Nanobody swaps against a Thomasclavelia spiroformis macro domain

The target was a macro domain-containing protein from Thomasclavelia spiroformis.

Target sequence (possibly one domain of the protein): MGFKIINGDITEIESDAIVNAANSYLRQGGGVCGAIFNKAGAKELQNECDQKGYCKPGEAIITKGYNLKAKYIIHAVGSDLS

Starting nanobody, numbered sequentially rather than by an antibody scheme: QVQLQESGGGLVQAGGSLRLSCAASGRSVSELFMGWYRQAPGKERELVATINLNGITYYADSVRGRFTIARDNAKNTVYLQMNSLNPEDTAVYYCNAAEFDGPDGERYHYWGQGTQVTVSS

Structure prediction before any mutation:
Amino acid sequence: MGFKIINGDITEIESDAIVNAANSYLRQGGGVCGAIFNKAGAKELQNECDQKGYCKPGEAIITKGYNLKAKYIIHAVGSDLS
Amino acid sequence: QVQLQESGGGLVQAGGSLRLSCAASGRSVSELFMGWYRQAPGKERELVATINLNGITYYADSVRGRFTIARDNAKNTVYLQMNSLNPEDTAVYYCNAAEFDGPDGERYHYWGQGTQVTVSS
Repeated sequence: MGFKIINGDITEIESDAIVNAANSYLRQGGGVCGAIFNKAGAKELQNECDQKGYCKPGEAIITKGYNLKAKYIIHAVGSDLS
Repeated sequence: QVQLQESGGGLVQAGGSLRLSCAASGRSVSELFMGWYRQAPGKERELVATINLNGITYYADSVRGRFTIARDNAKNTVYLQMNSLNPEDTAVYYCNAAEFDGPDGERYHYWGQGTQVTVSS
């Protein structure tokens, strides 16, 4: 696994969260990442992501879900070079 | 399209200080995700510090509390103030800029040529 997966310990988040395949800079990307940002509300989501600053490969951060049905977004950054 | 030029490296005694500068052209540093990386002989390039578009900073654990990244928009320059230097900080230091303005969210990286920092005991 390229990052730690938390199960069972964050029941509120797991039951009402979705996962975004994020980059370390926490900026809106293309594809699925782009779609998540656009549906959530790209401006508001990007503002919260920018306050986190940077996320190391293999780690994750959590934001609000904004206009998504899910309450939270888990932004997970893979361990690869990107 | 973005060009980066580092300066300020040199030889310094342990415990000393240096300030590195990274002058950018082509784009404003306020529109870029700026960072400093370093590479010691025989090692992989590692992240040292970043400053994002909003001015939020991040530091590697090995330099936290000793190094400060700062941005001067008027001079279009990013600095790395390095205090309490030790020989393990010896490396070539590289300025990096990342750009995310493409319609598909493409990431582009620009690198300077590097500046040598040597810390003697």

All structures and effects on binding described here were predicted by computer, and none was measured at the bench.

1. The first mutant carried p.Tyr58Ile in CDR2 of the starting nanobody, which served as the initial template. Binder Tyr58 had packed against Tyr54 and Lys56, both in a target loop. For this swap, the model expected binding to fall sharply. The mutant could not be placed on the target with confidence, so its contacts were unknown. Isoleucine is hydrophobic but short and branched, and it probably could not replace the broad face of an aromatic ring.

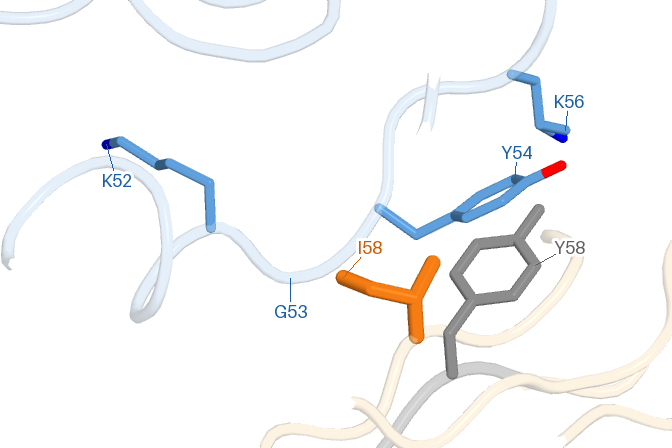
The p.Tyr58Ile swap beside target Gly53, Tyr54 and Lys56, with the old side chain in gray, the new one in orange and target residues in blue. Here and below, any dashes link polar atoms that lie close in one sampled model; the text follows the consensus of the predictions, so the two can differ.

2. The swap p.Thr50Phe enlarged a CDR2 residue that had rested against target Tyr54. For binding to the target, it was predicted to be detrimental, and the template was kept. No reliable pose emerged. Binder Leu47, Phe33 and Tyr58 already gathered around the same target tyrosine, so there may have been no room for another ring.

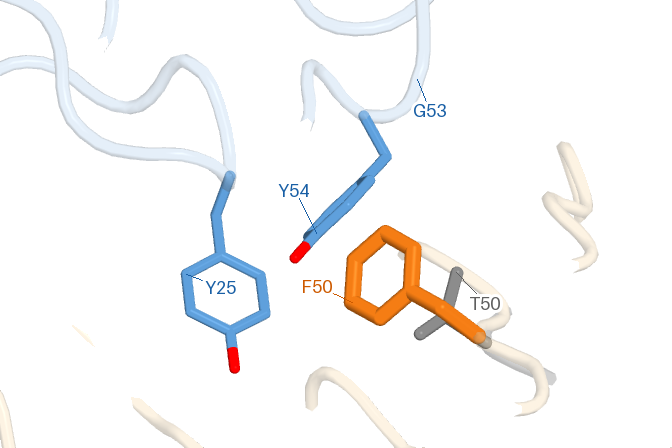
The p.Thr50Phe swap with target Tyr25, Gly53 and Tyr54.

3. The swap p.Asn54Gly removed a CDR2 side chain that had packed on Asp50 in a target helix. With glycine there, the mutant was predicted to bind about as well as the template, which stayed in place. Gly54 made no consistent contact with the target, suggesting that the asparagine's contact had contributed little.

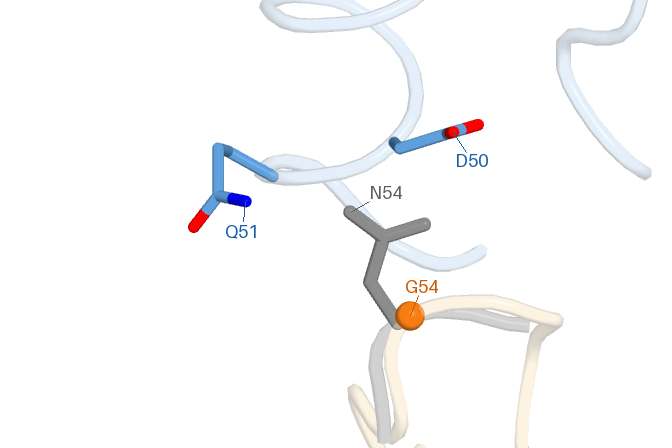
The p.Asn54Gly swap near target Asp50 and Gln51.

4. This mutant combined p.Thr50Trp with p.Phe100Lys. Binder Thr50 had touched target Tyr54, while Phe100 in CDR3 had lain against target Tyr25 and Arg27. For the pair, the model expected binding to fall steeply, and neither swap was kept. The binding pose was too uncertain to interpret. Tryptophan may have crowded position 50, as phenylalanine seemed to, and lysine would have traded a ring for a positive charge near the target's arginine. Their separate effects could not be told apart.

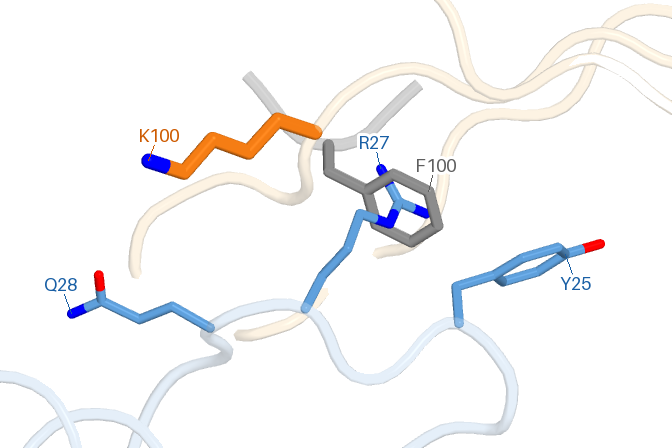
The p.Phe100Lys swap with target Tyr25, Arg27 and Gln28.

5. The swaps p.Ile56Thr and p.Tyr58Val were made together in CDR2. Binder Ile56 had packed on target Gly53, and Tyr58 on target Tyr54 and Lys56. The combination was predicted to be detrimental to binding and was set aside. The model found no convincing placement. Both swaps reduced the surface available for packing, and the result agreed with a need for the ring at 58, though threonine could have contributed.

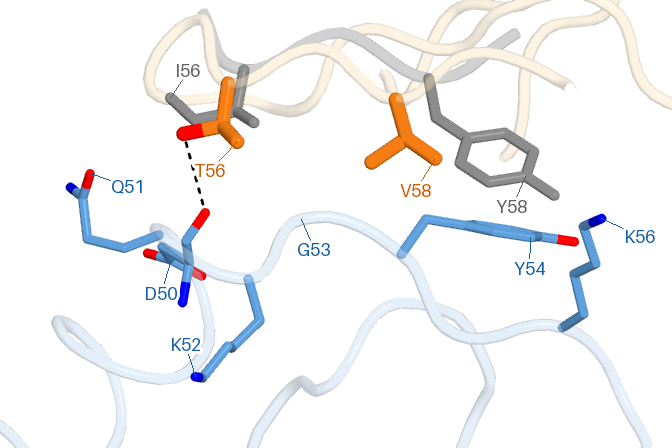
The p.Ile56Thr and p.Tyr58Val swaps along the target stretch from Asp50 to Lys56.

6. This mutant paired p.Phe33Pro in CDR1 with p.Arg107Asp in CDR3. Binder Phe33 had packed on target Tyr25 and Tyr54, whereas Arg107 had only grazed target Asn23 and Tyr25. With both swapped in, the nanobody ended up a stronger predicted binder and became the template. The pose shifted. Pro33 kept the contact with Tyr25 but not Tyr54, and Asp107 lightly brushed target Asn23 and Gly29. Binder Thr50 now packed on target Tyr25, binder Asn96 hydrogen-bonded to it, and binder Phe100 reached target Asn23. The compact proline may have let Tyr25 settle further into the binder, although this mutant alone could not divide the credit between the swaps.

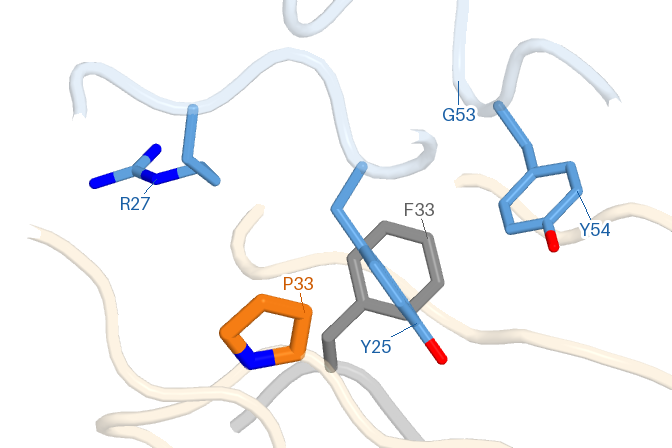
The p.Phe33Pro swap with target Tyr25, Arg27, Gly53 and Tyr54.

7. The swaps p.Asn54Asp and p.Tyr58Arg introduced charges into CDR2. Binder Asn54 had sat against target Asp50, and Tyr58 against target Tyr54 and Lys56. For this mutant, the model expected binding to drop a long way, and the template stood. No trustworthy pose was obtained. Each swap would have put like charges close together, aspartate by target Asp50 and arginine by target Lys56. Either repulsion, or the loss of the tyrosine ring, could have been responsible.

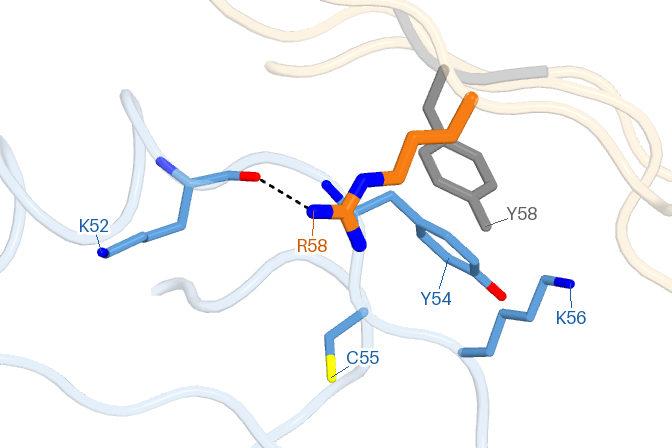
The p.Tyr58Arg swap beside target Lys52, Tyr54, Cys55 and Lys56.

8. The swap p.Asn52Phe replaced a CDR2 residue that had hydrogen-bonded to the backbone of target Asp50. For binding to the target, it was predicted to be strongly detrimental, and it was discarded. The mutant lacked a dependable pose. A phenylalanine side chain cannot form that hydrogen bond, and its bulk probably fitted poorly so close to the target's main chain.

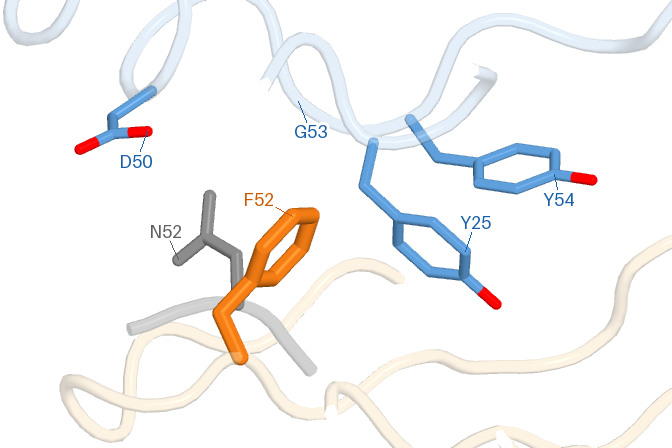
The p.Asn52Phe swap with target Tyr25, Asp50, Gly53 and Tyr54.

9. This mutant carried p.Ile56Leu and p.Phe100Leu. In the template, binder Ile56 had packed on target Gln51, and Phe100 on target Asn23, Tyr25 and Arg27. With the two leucines, the nanobody ended up a much weaker predicted binder, so neither was retained. Its position on the target was unresolved. Both sites stayed hydrophobic, which suggested that shape mattered at one or both: the flat ring at 100 or the branching at 56.

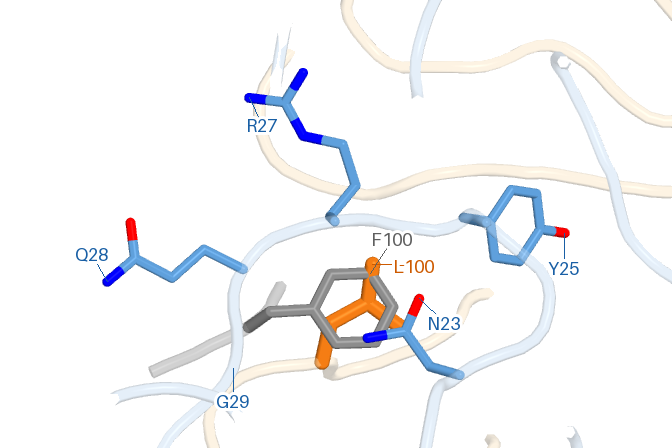
The p.Phe100Leu swap with target Asn23, Tyr25, Arg27, Gln28 and Gly29.

10. The swap p.Asn54Pro changed the CDR2 residue that had leaned on target Asp50. For proline here, the model expected binding to rise, and the mutant became the template. Pro54 packed on the same aspartate, so the contacts did not explain the gain. Proline restricts the backbone and may have held the loop in a suitable shape, which would also fit the lack of benefit from flexible glycine.

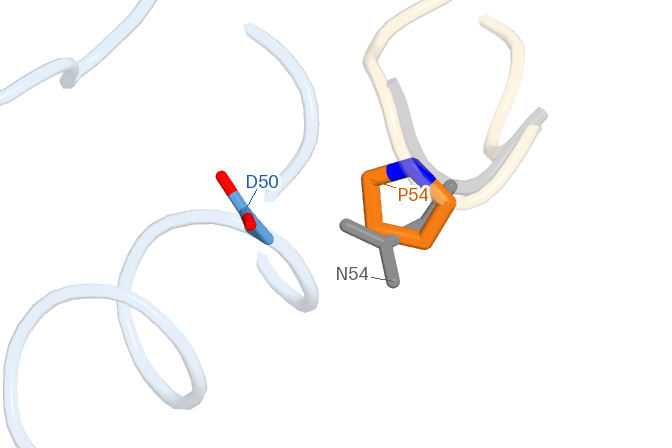
The p.Asn54Pro swap beside target Asp50.

11. The swaps p.Pro33Tyr and p.Pro54Ala replaced binder prolines that had packed on target Tyr25 and Asp50, respectively. Together they were predicted to be highly detrimental to binding, and the template was unchanged. Tyr33 still packed on Tyr25, but Ala54 scarcely reached Asp50. Binder Leu53 lost its contact with target Arg27, and binder His109 lost its contact with target Tyr25. A large ring at 33 may have displaced its neighbours, while alanine may have loosened CDR2.

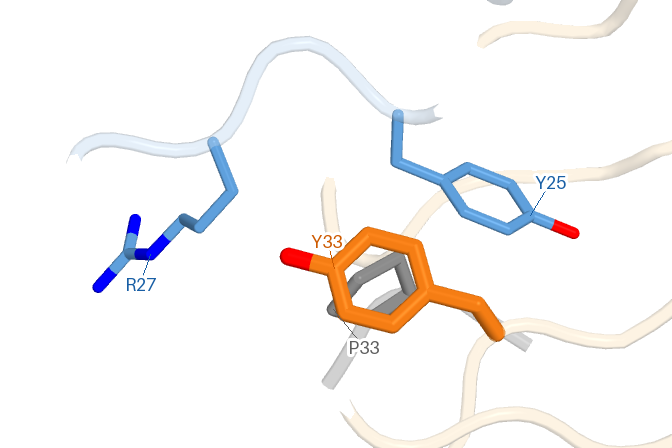
The p.Pro33Tyr swap with target Tyr25 and Arg27.

12. This mutant joined p.Ser28Thr in CDR1 to p.Leu53Ile in CDR2. Binder Ser28 had made no lasting target contact, and Leu53 had packed on target Arg27. With these swapped in, the nanobody ended up a stronger predicted binder and took over as the template. Thr28 likewise made no lasting contact, and Ile53 still packed on Arg27, leaving the gain unexplained by contacts. Both new residues branch next to the backbone and might have steadied their loops, but neither was tested alone.

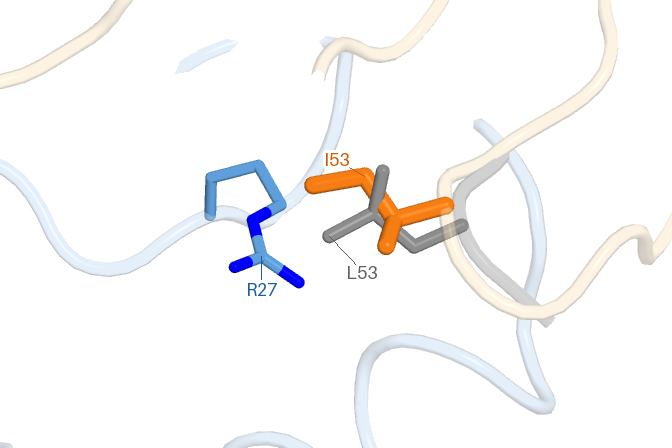
The p.Leu53Ile swap beside target Arg27.

13. The swap p.Phe100Ala removed the CDR3 ring that had covered target Asn23, Tyr25 and Arg27. For this swap, the model expected binding to fall, and Phe100 was kept. The pose moved, and Ala100 only skimmed target Asn23, Arg27, Gln28 and Gly29. Binder Asp107 gained packing on Asn23, but binder Asn96 lost its hydrogen bond to target Tyr25, and binder Asp101 left target Gly29 and Gly30. The ring probably both filled this patch and positioned the rest of CDR3, consistent with the earlier lysine and leucine mutants.

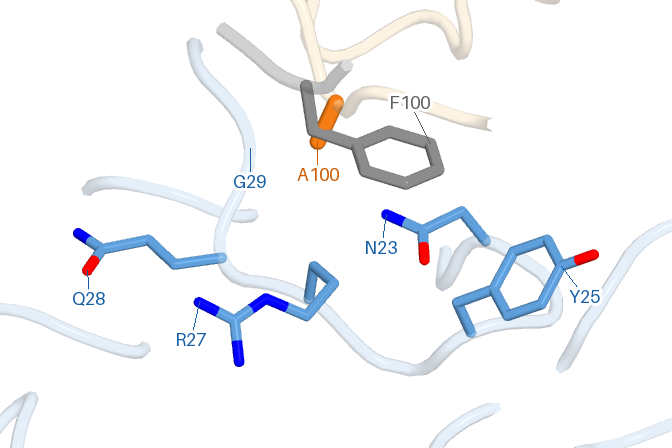
The p.Phe100Ala swap with target Asn23, Tyr25, Arg27, Gln28 and Gly29.

14. The swap p.Pro33Val altered the CDR1 residue that had packed on target Tyr25. For binding to the target, valine was predicted to be detrimental, and it was not adopted. Val33 touched both Tyr25 and Arg27 of the target, and binder Gly105 gained a backbone-to-backbone hydrogen bond with target Gly30. However, Tyr25 lost its packing with binder Thr50 and its hydrogen bond with binder Asn96, and binder Ile53 came away from Arg27. Similar size was apparently not enough to reproduce proline's fit.

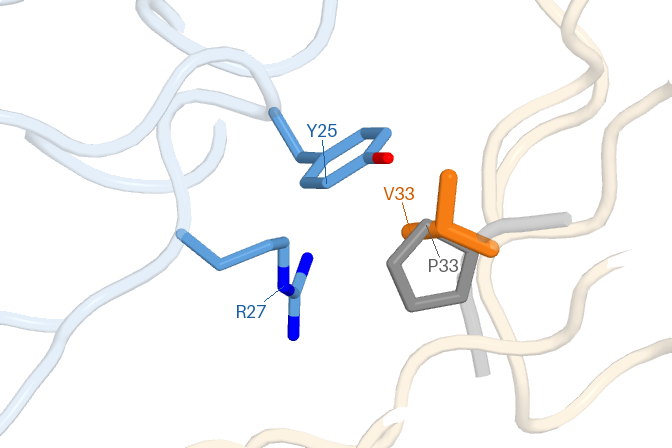
The p.Pro33Val swap with target Tyr25 and Arg27.

15. This mutant combined p.Pro54Ile and p.Ile56Asn, whose original residues had packed on target Asp50 and Gln51, respectively. With both swapped in, the nanobody ended up a weaker predicted binder, and the template remained. Ile54 packed on Asp50 and Gln51, and Asn56 hydrogen-bonded to their backbone. Binder Pro33 also reached target Arg27, and binder Tyr58 reached target Lys56. Meanwhile, binder Asn96 lost its bond to target Tyr25, and binder Asp101 lost target Gly29 and Gly30. The added contacts seemed to come at the expense of more valuable ones in CDR3.

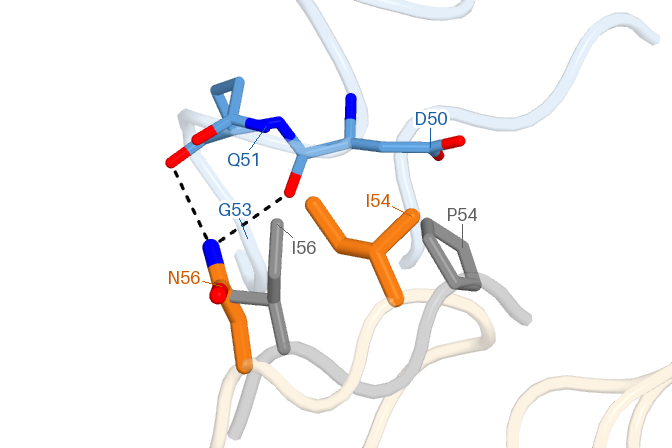
The p.Pro54Ile and p.Ile56Asn swaps with target Asp50, Gln51 and Gly53.

16. The swap p.Pro33Phe restored the starting residue where proline had packed on target Tyr25. For this reversion, the model expected binding to fall sharply, and proline stayed. Phe33 again touched target Tyr25 and Tyr54, but the contacts of binder Thr50 and Asn96 with Tyr25 disappeared, as did that of binder Ile53 with target Arg27. These were the same losses seen with valine. The single swap showed that proline mattered in this template, probably by letting its neighbours close around Tyr25.

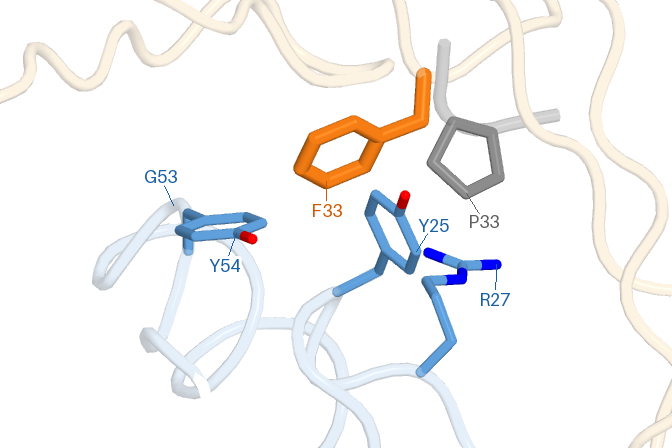
The p.Pro33Phe swap with target Tyr25, Arg27, Gly53 and Tyr54.

The best design was mutant 12, carrying p.Ser28Thr, p.Phe33Pro, p.Leu53Ile, p.Asn54Pro and p.Arg107Asp. It was predicted to bind far better than the starting nanobody, although confidence in its modelled interface was only moderate.

Final sequence: QVQLQESGGGLVQAGGSLRLSCAASGRTVSELPMGWYRQAPGKERELVATINIPGITYYADSVRGRFTIARDNAKNTVYLQMNSLNPEDTAVYYCNAAEFDGPDGEDYHYWGQGTQVTVSS

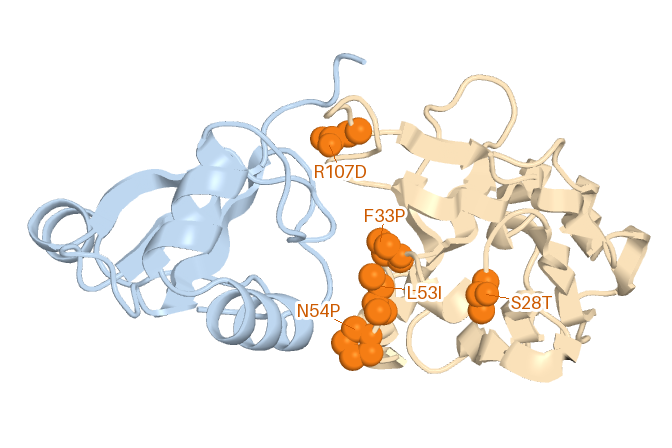
The whole final complex, with the target in pale blue, the binder in pale orange and side chains that differ from the start as orange spheres.

The predictions favored a binder built around two loop tyrosines of the target. Target Tyr25 was enclosed by binder Pro33, Thr50, Ala98 and Phe100, with hydrogen bonds from Asn96 and framework Tyr37. Target Tyr54 also hydrogen-bonded to binder Tyr37 and packed against binder Leu47, Thr50 and Tyr58. At the edges, binder Ile53 met target Arg27, binder Pro54 and Ile56 met the helix at target Asp50 and Gln51, and binder Asp101 lay on target Gly29 and Gly30.

On the binder, the model preferred proline at 33 and 54, a small residue at 50, a hydrogen-bonding side chain at 52, and aromatic rings at 58 and 100. Isoleucine at 53 and 56 was also worth keeping, though the evidence came only from paired swaps. The predictions argued against bulky rings at 33, 50 and 52 and, less certainly, against like charges near target Arg27, Asp50 or Lys56. Above all, they disfavored gaining new contacts at the cost of the packing and hydrogen bonding around target Tyr25.